The binder covers a largely helical surface of a globin domain-containing protein from Chloroflexota. Alanine, valine, leucine and isoleucine form a nonpolar patch there, flanked by many lysines and arginines. The starting design, a 91-residue minibinder, lays its first two helices across this surface.

Target sequence: MDKVLLKESFERISRQKEAFAATFYQRLQEKCPHLLPFFANVDIKRQQTSLMATLAVLVRGIEQGDDLSPIFRKLGRVHHERHIRAEHYPDFGSTLMETLAQFDPEWTREHREAWAAALDQCVRGMMESYDPGATVYRVQISGVRTRRDSLPVS

Starting binder sequence: NSEVEILLEQLKDFLEDSKDKPLSEDEKKAMRLIGRYFFELIVEFLPEDEGMTEEEAIQKVKELFSALGFPNGYDFAKAAKDSKKKKKKKR

This is the structural model for those sequences.
Amino acid sequence: MDKVLLKESFERISRQKEAFAATFYQRLQEKCPHLLPFFANVDIKRQQTSLMATLAVLVRGIEQGDDLSPIFRKLGRVHHERHIRAEHYPDFGSTLMETLAQFDPEWTREHREAWAAALDQCVRGMMESYDPGATVYRVQISGVRTRRDSLPVS
Amino acid sequence: NSEVEILLEQLKDFLEDSKDKPLSEDEKKAMRLIGRYFFELIVEFLPEDEGMTEEEAIQKVKELFSALGFPNGYDFAKAAKDSKKKKKKKR
């Protein structure tokens, strides 16, 4: 994946982090109301800070060449214990991709591919903590398209 | 209140989720990596924080790690310095 595009995209997004995060959760609530119970007991400022921190860890870890698998396995285990299921991640991921596209004025197909690959790495790491007998992650964020991609899609 | 306080609370919650249980080597690696990244984020937000000094933030992160048996598992002074260099390049 293109680490430079990813880093520069995140830097642009971070300049509007409050608006970005607020829009993401608003869109998630509207598009995926079945996910609302997972956020019901979490204060909005904490939700937004957690989102931006997770994205920052992902982007910085990729930039630094760190093995993020231990972090994502622990995160996946926490989600699994809270009854978040594998089928919830595509809805979360597609909503996030749409919001990134909205908030990055330099968004291109290459930015979408870089972000999708980064998010797929995150989700794959989290899925390793789910049931060992479960199939390898069958849903990929990289295959999810936004309806408002800034570039024409084939 | 402040993003630094929220980040410290989130780090505490993440580490305490593993408290009082046998930690796998994988979990220890995750805790060290998370501690480093959260500390770097905390230092990045400190100039805009409403009264927490860098020394106070360092001490709070050290206390969280000590509670789980990792009192010096990471060089927080180096991490703070590296984070400041990144901020200067962005500005």

All structures and outcomes here are computed predictions about the interface, not measurements. Each candidate is built from and compared with the reference, the best design so far.

## Candidate 1: positions 14 and 30

The binder takes aspartate in place of Phe14, which rests against target Lys74 from helix 1, and methionine in place of Ala30, which meets target Pro70 from helix 2. Of the two designs, the reference is predicted to bind far better. The candidate has no reliable placement, so its contacts are unknown. Lost aromatic packing or crowding at position 30 could be responsible.

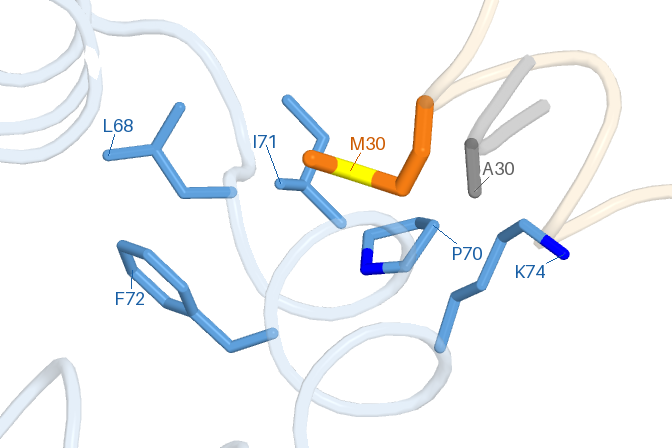
Methionine (orange) in place of Ala30 (gray), overlaid on the reference pose near target Pro70, Ile71 and Lys74 (blue). Each close-up shows one of several predicted models, with close polar atoms joined by dashes; some don't hold up in repeat predictions, and the text doesn't count them.

## Candidate 2: positions 30 and 44

Helix 2 receives tyrosine in place of both Ala30, beside target Pro70, and Glu44, which forms a salt bridge with target Arg60. Modelling suggests poorer binding. Tyr30 touches target Pro70, Ile71 and Lys74, while Tyr44 reaches target Phe10, Ser14 and Lys17. The added packing apparently fails to repay the lost polar contacts, including the bridges to target Arg60 and Lys17.

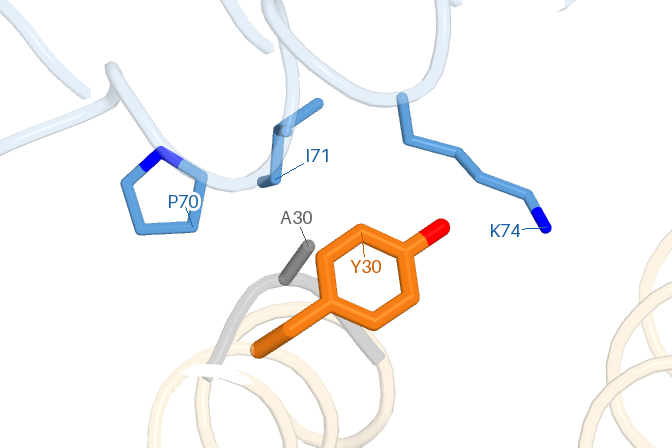
Tyrosine in place of Ala30, with target Pro70, Ile71 and Lys74.

## Candidate 3: positions 3 and 38

Tyrosine stands in place of Glu3, the helix 1 partner of target Lys17, and threonine in place of Phe38, which has no stable contact from helix 2. This candidate is a worse predicted binder than the reference. Tyr3 lies against target Lys17 and Met52, and Thr38 finds no partner. The binder shifts, and the loss of helix 1 contacts with target Lys45, Arg46 and Thr49 may explain the decline.

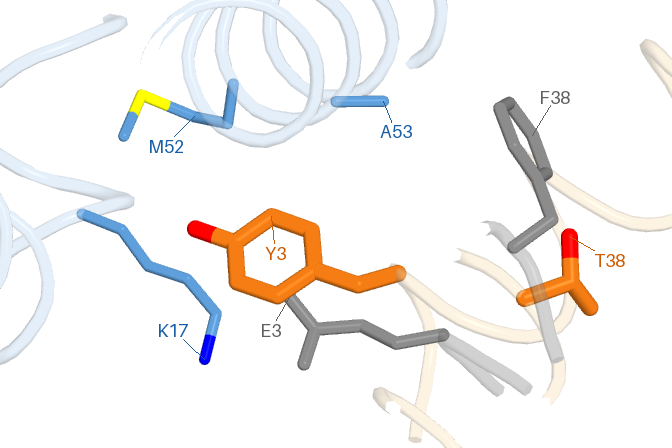
Tyrosine in place of Glu3 and threonine in place of Phe38, with the reference overlaid on the new pose near target Lys17, Met52 and Ala53.

## Candidate 4: positions 26 and 36

Helix 2 carries threonine in place of Asp26, which touches target Pro70 and pairs with Arg73, and serine in place of Arg36, which bonds to target Gln64 and Asp66. Modelled in the complex, the candidate seems a weaker binder. Thr26 only grazes Pro70, and Ser36 is probably too short to reach either former partner. Binder Asp13 and Glu27 also lose salt bridges, so the cost may be spread widely.

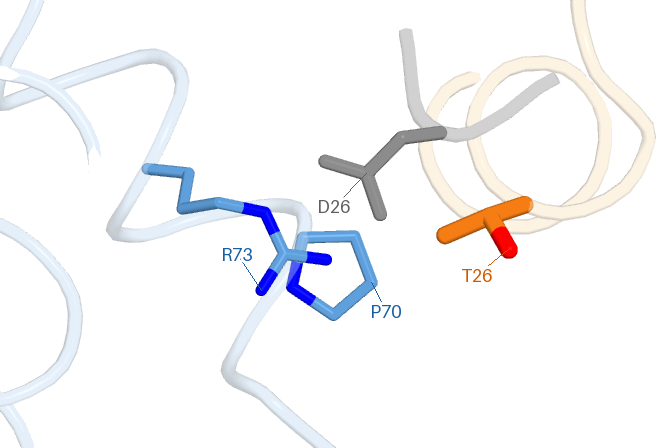
Threonine in place of Asp26, with target Pro70 and Arg73.

## Candidate 5: positions 9 and 37

The substitutions are arginine in place of Glu9, which pairs with target Arg46, and asparagine in place of Tyr37. That helix 2 ring nestles among target Val57, Arg60, Gly61, Leu68 and Ile71 and hydrogen-bonds to Asp66. Between candidate and reference, prediction favors the reference by far. No dependable complex emerges. Asparagine probably cannot fill the ring's space, and arginine may repel Arg46.

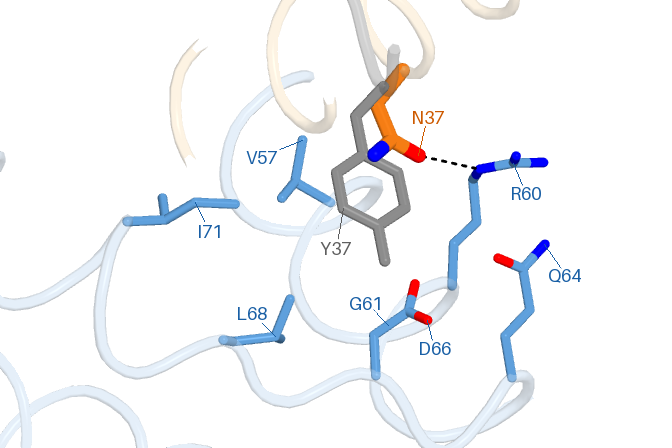
Asparagine in place of Tyr37, with target Val57, Arg60, Asp66, Leu68 and Ile71.

## Candidate 6: positions 17 and 26

The binder has tryptophan in place of Asp17 and tyrosine in place of Asp26, replacing acids that pair with target Lys74 and Arg73, respectively. The calculation suggests essentially unchanged binding, and the reference stays. Trp17 leans on Lys74 and Tyr26 on target Pro70. This packing, with a new bridge from binder Glu48 to target Lys17, may offset the lost charge pairs.

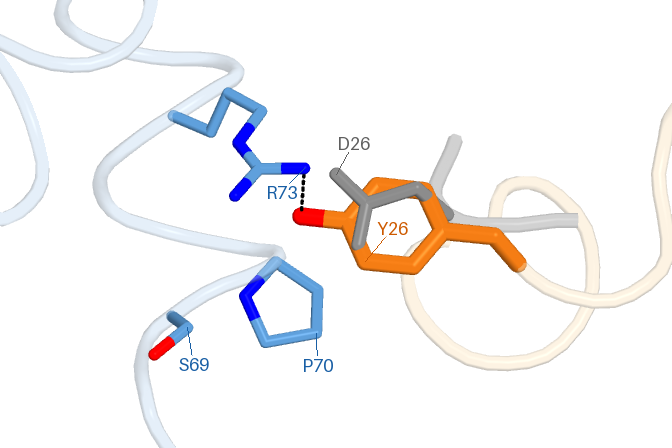
Tyrosine in place of Asp26, with target Ser69, Pro70 and Arg73.

## Candidate 7: positions 3 and 7

Helix 1 takes aspartate in place of Glu3, the partner of target Lys17, and asparagine in place of Leu7, which sits against target Thr49. The candidate is expected to bind far worse than the reference. Its position on the target is uncertain. Both new residues favor helices less, and asparagine removes nonpolar surface, either of which could loosen this end of the interface.

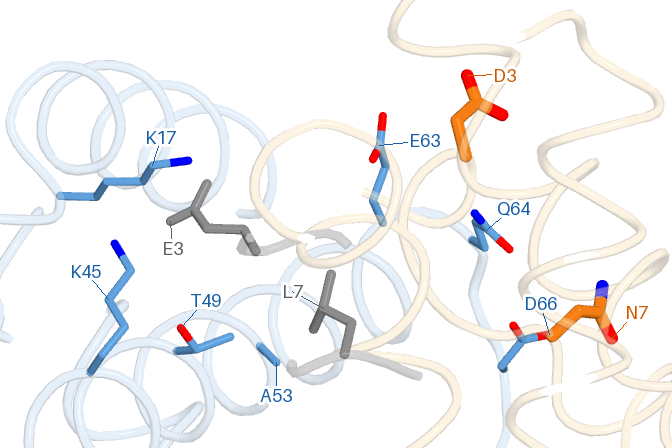
Aspartate in place of Glu3 and asparagine in place of Leu7, overlaid on the reference pose with target Lys17, Lys45 and Thr49.

## Candidate 8: positions 33 and 41

Helix 2 has tryptophan in place of Leu33, which touches target Ile71, and valine in place of Leu41, which covers target Ala53, Ala56 and Arg60. In the model, this appears a much weaker binder, with no trustworthy arrangement on the target. Tryptophan may be too bulky, while the shorter, branched valine may fall short of the alanines.

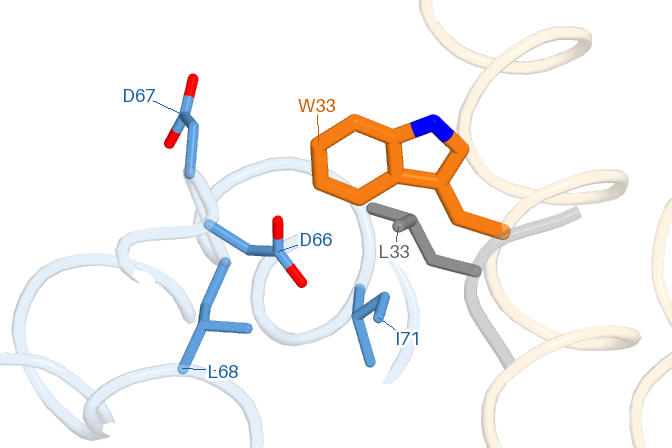
Tryptophan in place of Leu33, with target Asp66, Asp67, Leu68 and Ile71.

## Candidate 9: positions 10 and 26

Aspartate goes in place of Gln10, which touches target Ser50 and hydrogen-bonds to the Arg46 backbone, and glutamate in place of Asp26, beside target Pro70 and Arg73. Of the two designs, the candidate is the better predicted binder, and it becomes the reference. From helix 1, Asp10 forms a salt bridge with Arg46 and a hydrogen bond with Ser50. Glu26 holds no lasting contact here, so Asp10 seems the likelier contributor, although neither is tested alone.

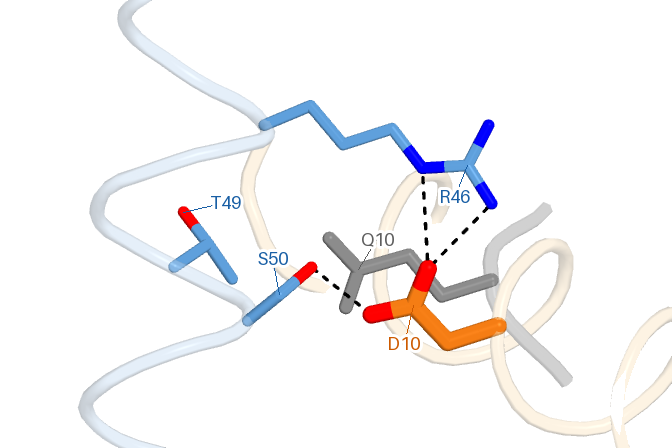
Aspartate in place of Gln10, with target Arg46, Thr49 and Ser50.

## Candidate 10: positions 14 and 33

The binder takes asparagine in place of Phe14, now lying against target Ile71, Lys74 and Leu75, and methionine in place of Leu33, now against target Asp66. Modelling points to much poorer binding. Asn14 retains contact with Lys74, including a backbone hydrogen bond, but loses Ile71 and Leu75, while Met33 touches Ile71. Losing the ring's nonpolar packing is a plausible cause.

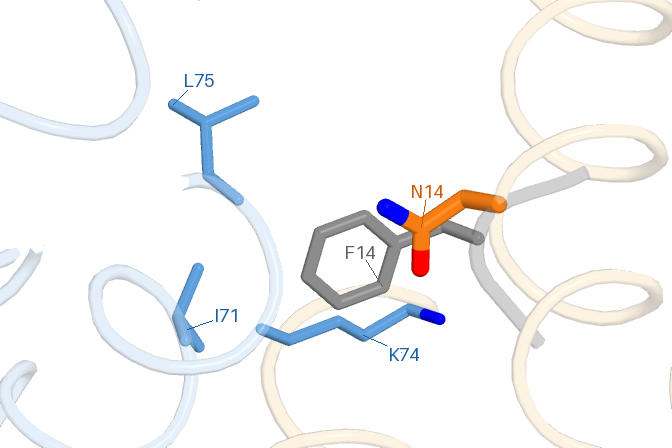
Asparagine in place of Phe14, with target Ile71, Lys74 and Leu75.

## Candidate 11: positions 6 and 10

Helix 1 receives threonine in place of Ile6, which contacts target Lys45, Arg46 and Thr49, and lysine in place of Asp10, the partner of target Arg46 and Ser50. The candidate is computed to bind worse than the reference. Neither new residue keeps a steady contact, and binder Asp13 loses its bridge to Arg46. Threonine probably offers too little surface, and lysine brings like charge toward the arginine.

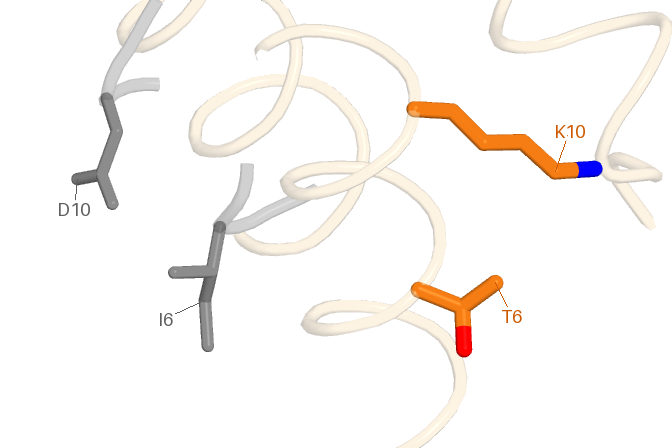
Threonine in place of Ile6 and lysine in place of Asp10, with the reference overlaid on the new pose and no target residue near enough to draw.

## Candidate 12: positions 6 and 40

Asparagine stands in place of Ile6, beside target Lys45, Arg46 and Thr49, and glutamine in place of Glu40, which bridges from helix 2 to target Arg60. Modelled with the target, the candidate looks far weaker. It cannot be placed reliably, perhaps because one helix loses nonpolar packing while the other loses a charge pair.

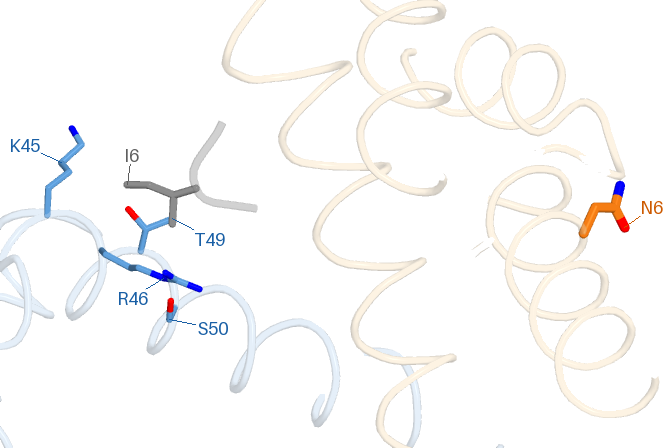
Asparagine in place of Ile6, overlaid on the reference pose near target Lys45, Arg46 and Thr49.

## Candidate 13: positions 33 and 41

Helix 2 carries tyrosine in place of Leu33, next to target Asp66, and tryptophan in place of Leu41, over target Ala53 and Ala56. Of the pair, the reference is by far the better predicted binder. No convincing complex forms in the model. The rings may hold the helix away from a surface that leucine fits closely.

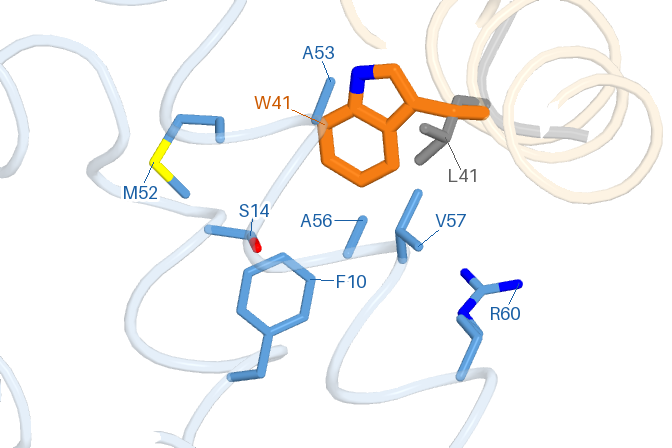
Tryptophan in place of Leu41, with target Met52, Ala53, Ala56 and Arg60.

## Candidate 14: positions 6 and 17

Helix 1 has tyrosine in place of Ile6, against target Lys45, Arg46 and Thr49, and alanine in place of Asp17, now paired with target Lys74 and Arg77. The calculation suggests better binding, and both substitutions carry forward. Tyr6 keeps the old packing and adds target Asp43, with a hydrogen bond. Ala17 makes only a backbone hydrogen bond with Lys74. Tyrosine's reach and hydroxyl may help, as may alanine's preference for helices.

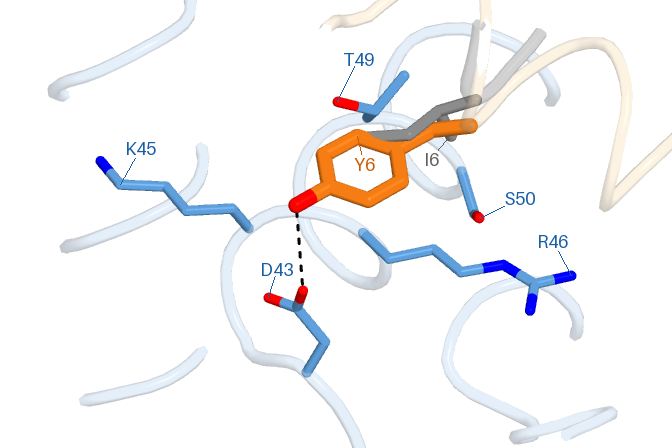
Tyrosine in place of Ile6, with target Asp43, Lys45, Arg46 and Thr49.

## Candidate 15: positions 27 and 34

Helix 2 takes aspartate in place of Glu27, which pairs with target Lys74, and arginine in place of Ile34, which touches target Ile71. The candidate is a far worse predicted binder than the reference. Its placement is unresolved. Burying arginine against a nonpolar patch is probably costly, and the shorter acid may miss Lys74.

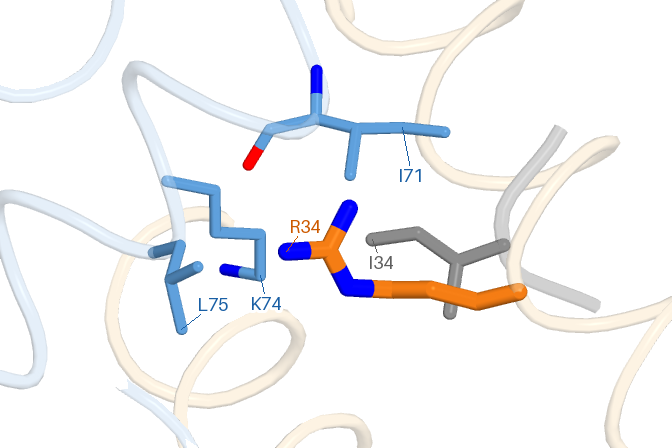
Arginine in place of Ile34, overlaid on the reference pose near target Ile71, Lys74 and Leu75.

## Candidate 16: positions 34 and 45

Helix 2 receives methionine in place of Ile34, against target Ile71, and glutamate in place of Phe45, against target Lys17. The modelled candidate seems a stronger binder and becomes the reference. Met34 spans target Val57 and Ile71, Glu45 forms a salt bridge with Lys17, and binder Tyr37 regains target Leu68 and Ile71. Flexible nonpolar packing and complementary charge could both contribute.

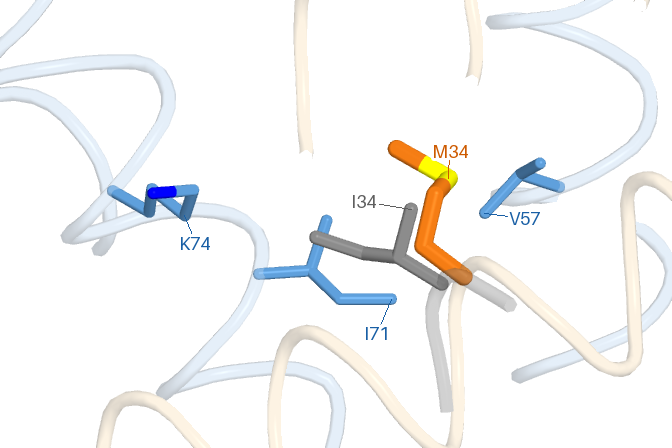
Methionine in place of Ile34, with target Val57, Ile71 and Lys74.

## Candidate 17: positions 38 and 62

The binder has tyrosine in place of Phe38, now touching target Ala53 and Val57, and arginine in place of Lys62, which has no stable contact from helix 3. Neither design is predicted to bind clearly better, so the reference stays. Tyr38 keeps Ala53 but not Val57, and Arg62 finds no partner. Both substitutions largely preserve side-chain character, which may explain the tolerance.

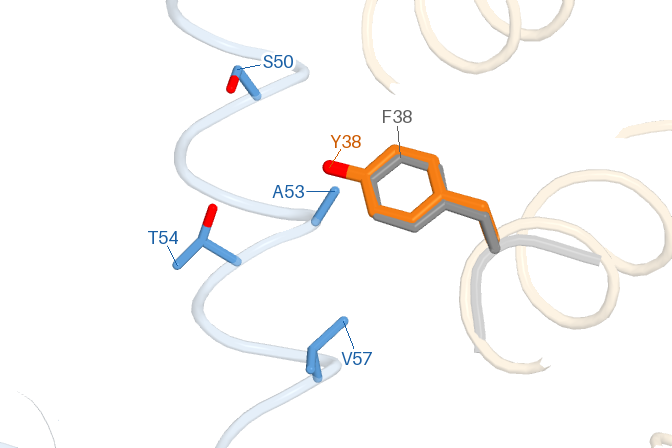
Tyrosine in place of Phe38, with target Ser50, Ala53, Thr54 and Val57.

## What the target wants

The best design is candidate 16, predicted to bind far better than the start. It carries Tyr6, Asp10, Ala17, Glu26, Met34 and Glu45.

Final binder sequence: NSEVEYLLEDLKDFLEASKDKPLSEEEKKAMRLMGRYFFELIVEELPEDEGMTEEEAIQKVKELFSALGFPNGYDFAKAAKDSKKKKKKKR

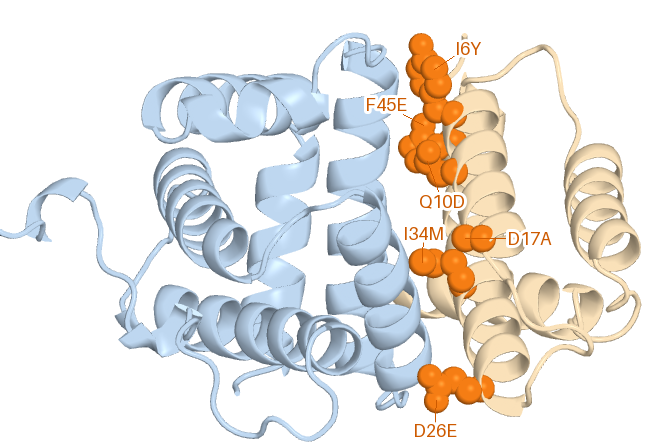
The final complex, with the target pale blue, the binder pale orange and side chains that differ from the start as orange spheres.

Because substitutions come in pairs, preferences at single positions remain inferences. The predictions favor a nonpolar center: binder Phe14, Leu33, Met34, Tyr37, Phe38 and Leu41 together cover target Ala53, Ala56, Val57, Leu68, Ile71 and Leu75. Aromatic rings suit binder positions 14, 37 and 38, leucine suits 7, 33 and 41, methionine suits 34, and small alanine suits 30. Position 6 favors a large side chain that can both pack and hydrogen-bond.

Around that center, the predictions favor acids facing the target's positive charges: binder positions 9, 10 and 13 toward Arg46, 27 toward Lys74 and Arg77, 40 and 44 toward Arg60, and 45 toward Lys17. Binder Arg36 supplies the opposite pairing with target Asp66, while positions 17 and 26 appear more forgiving. The predictions argue against small polar residues at binder positions 6, 7, 14 and 37, bulky rings at 30, 33 and 41, and positive charge at 10 or 34.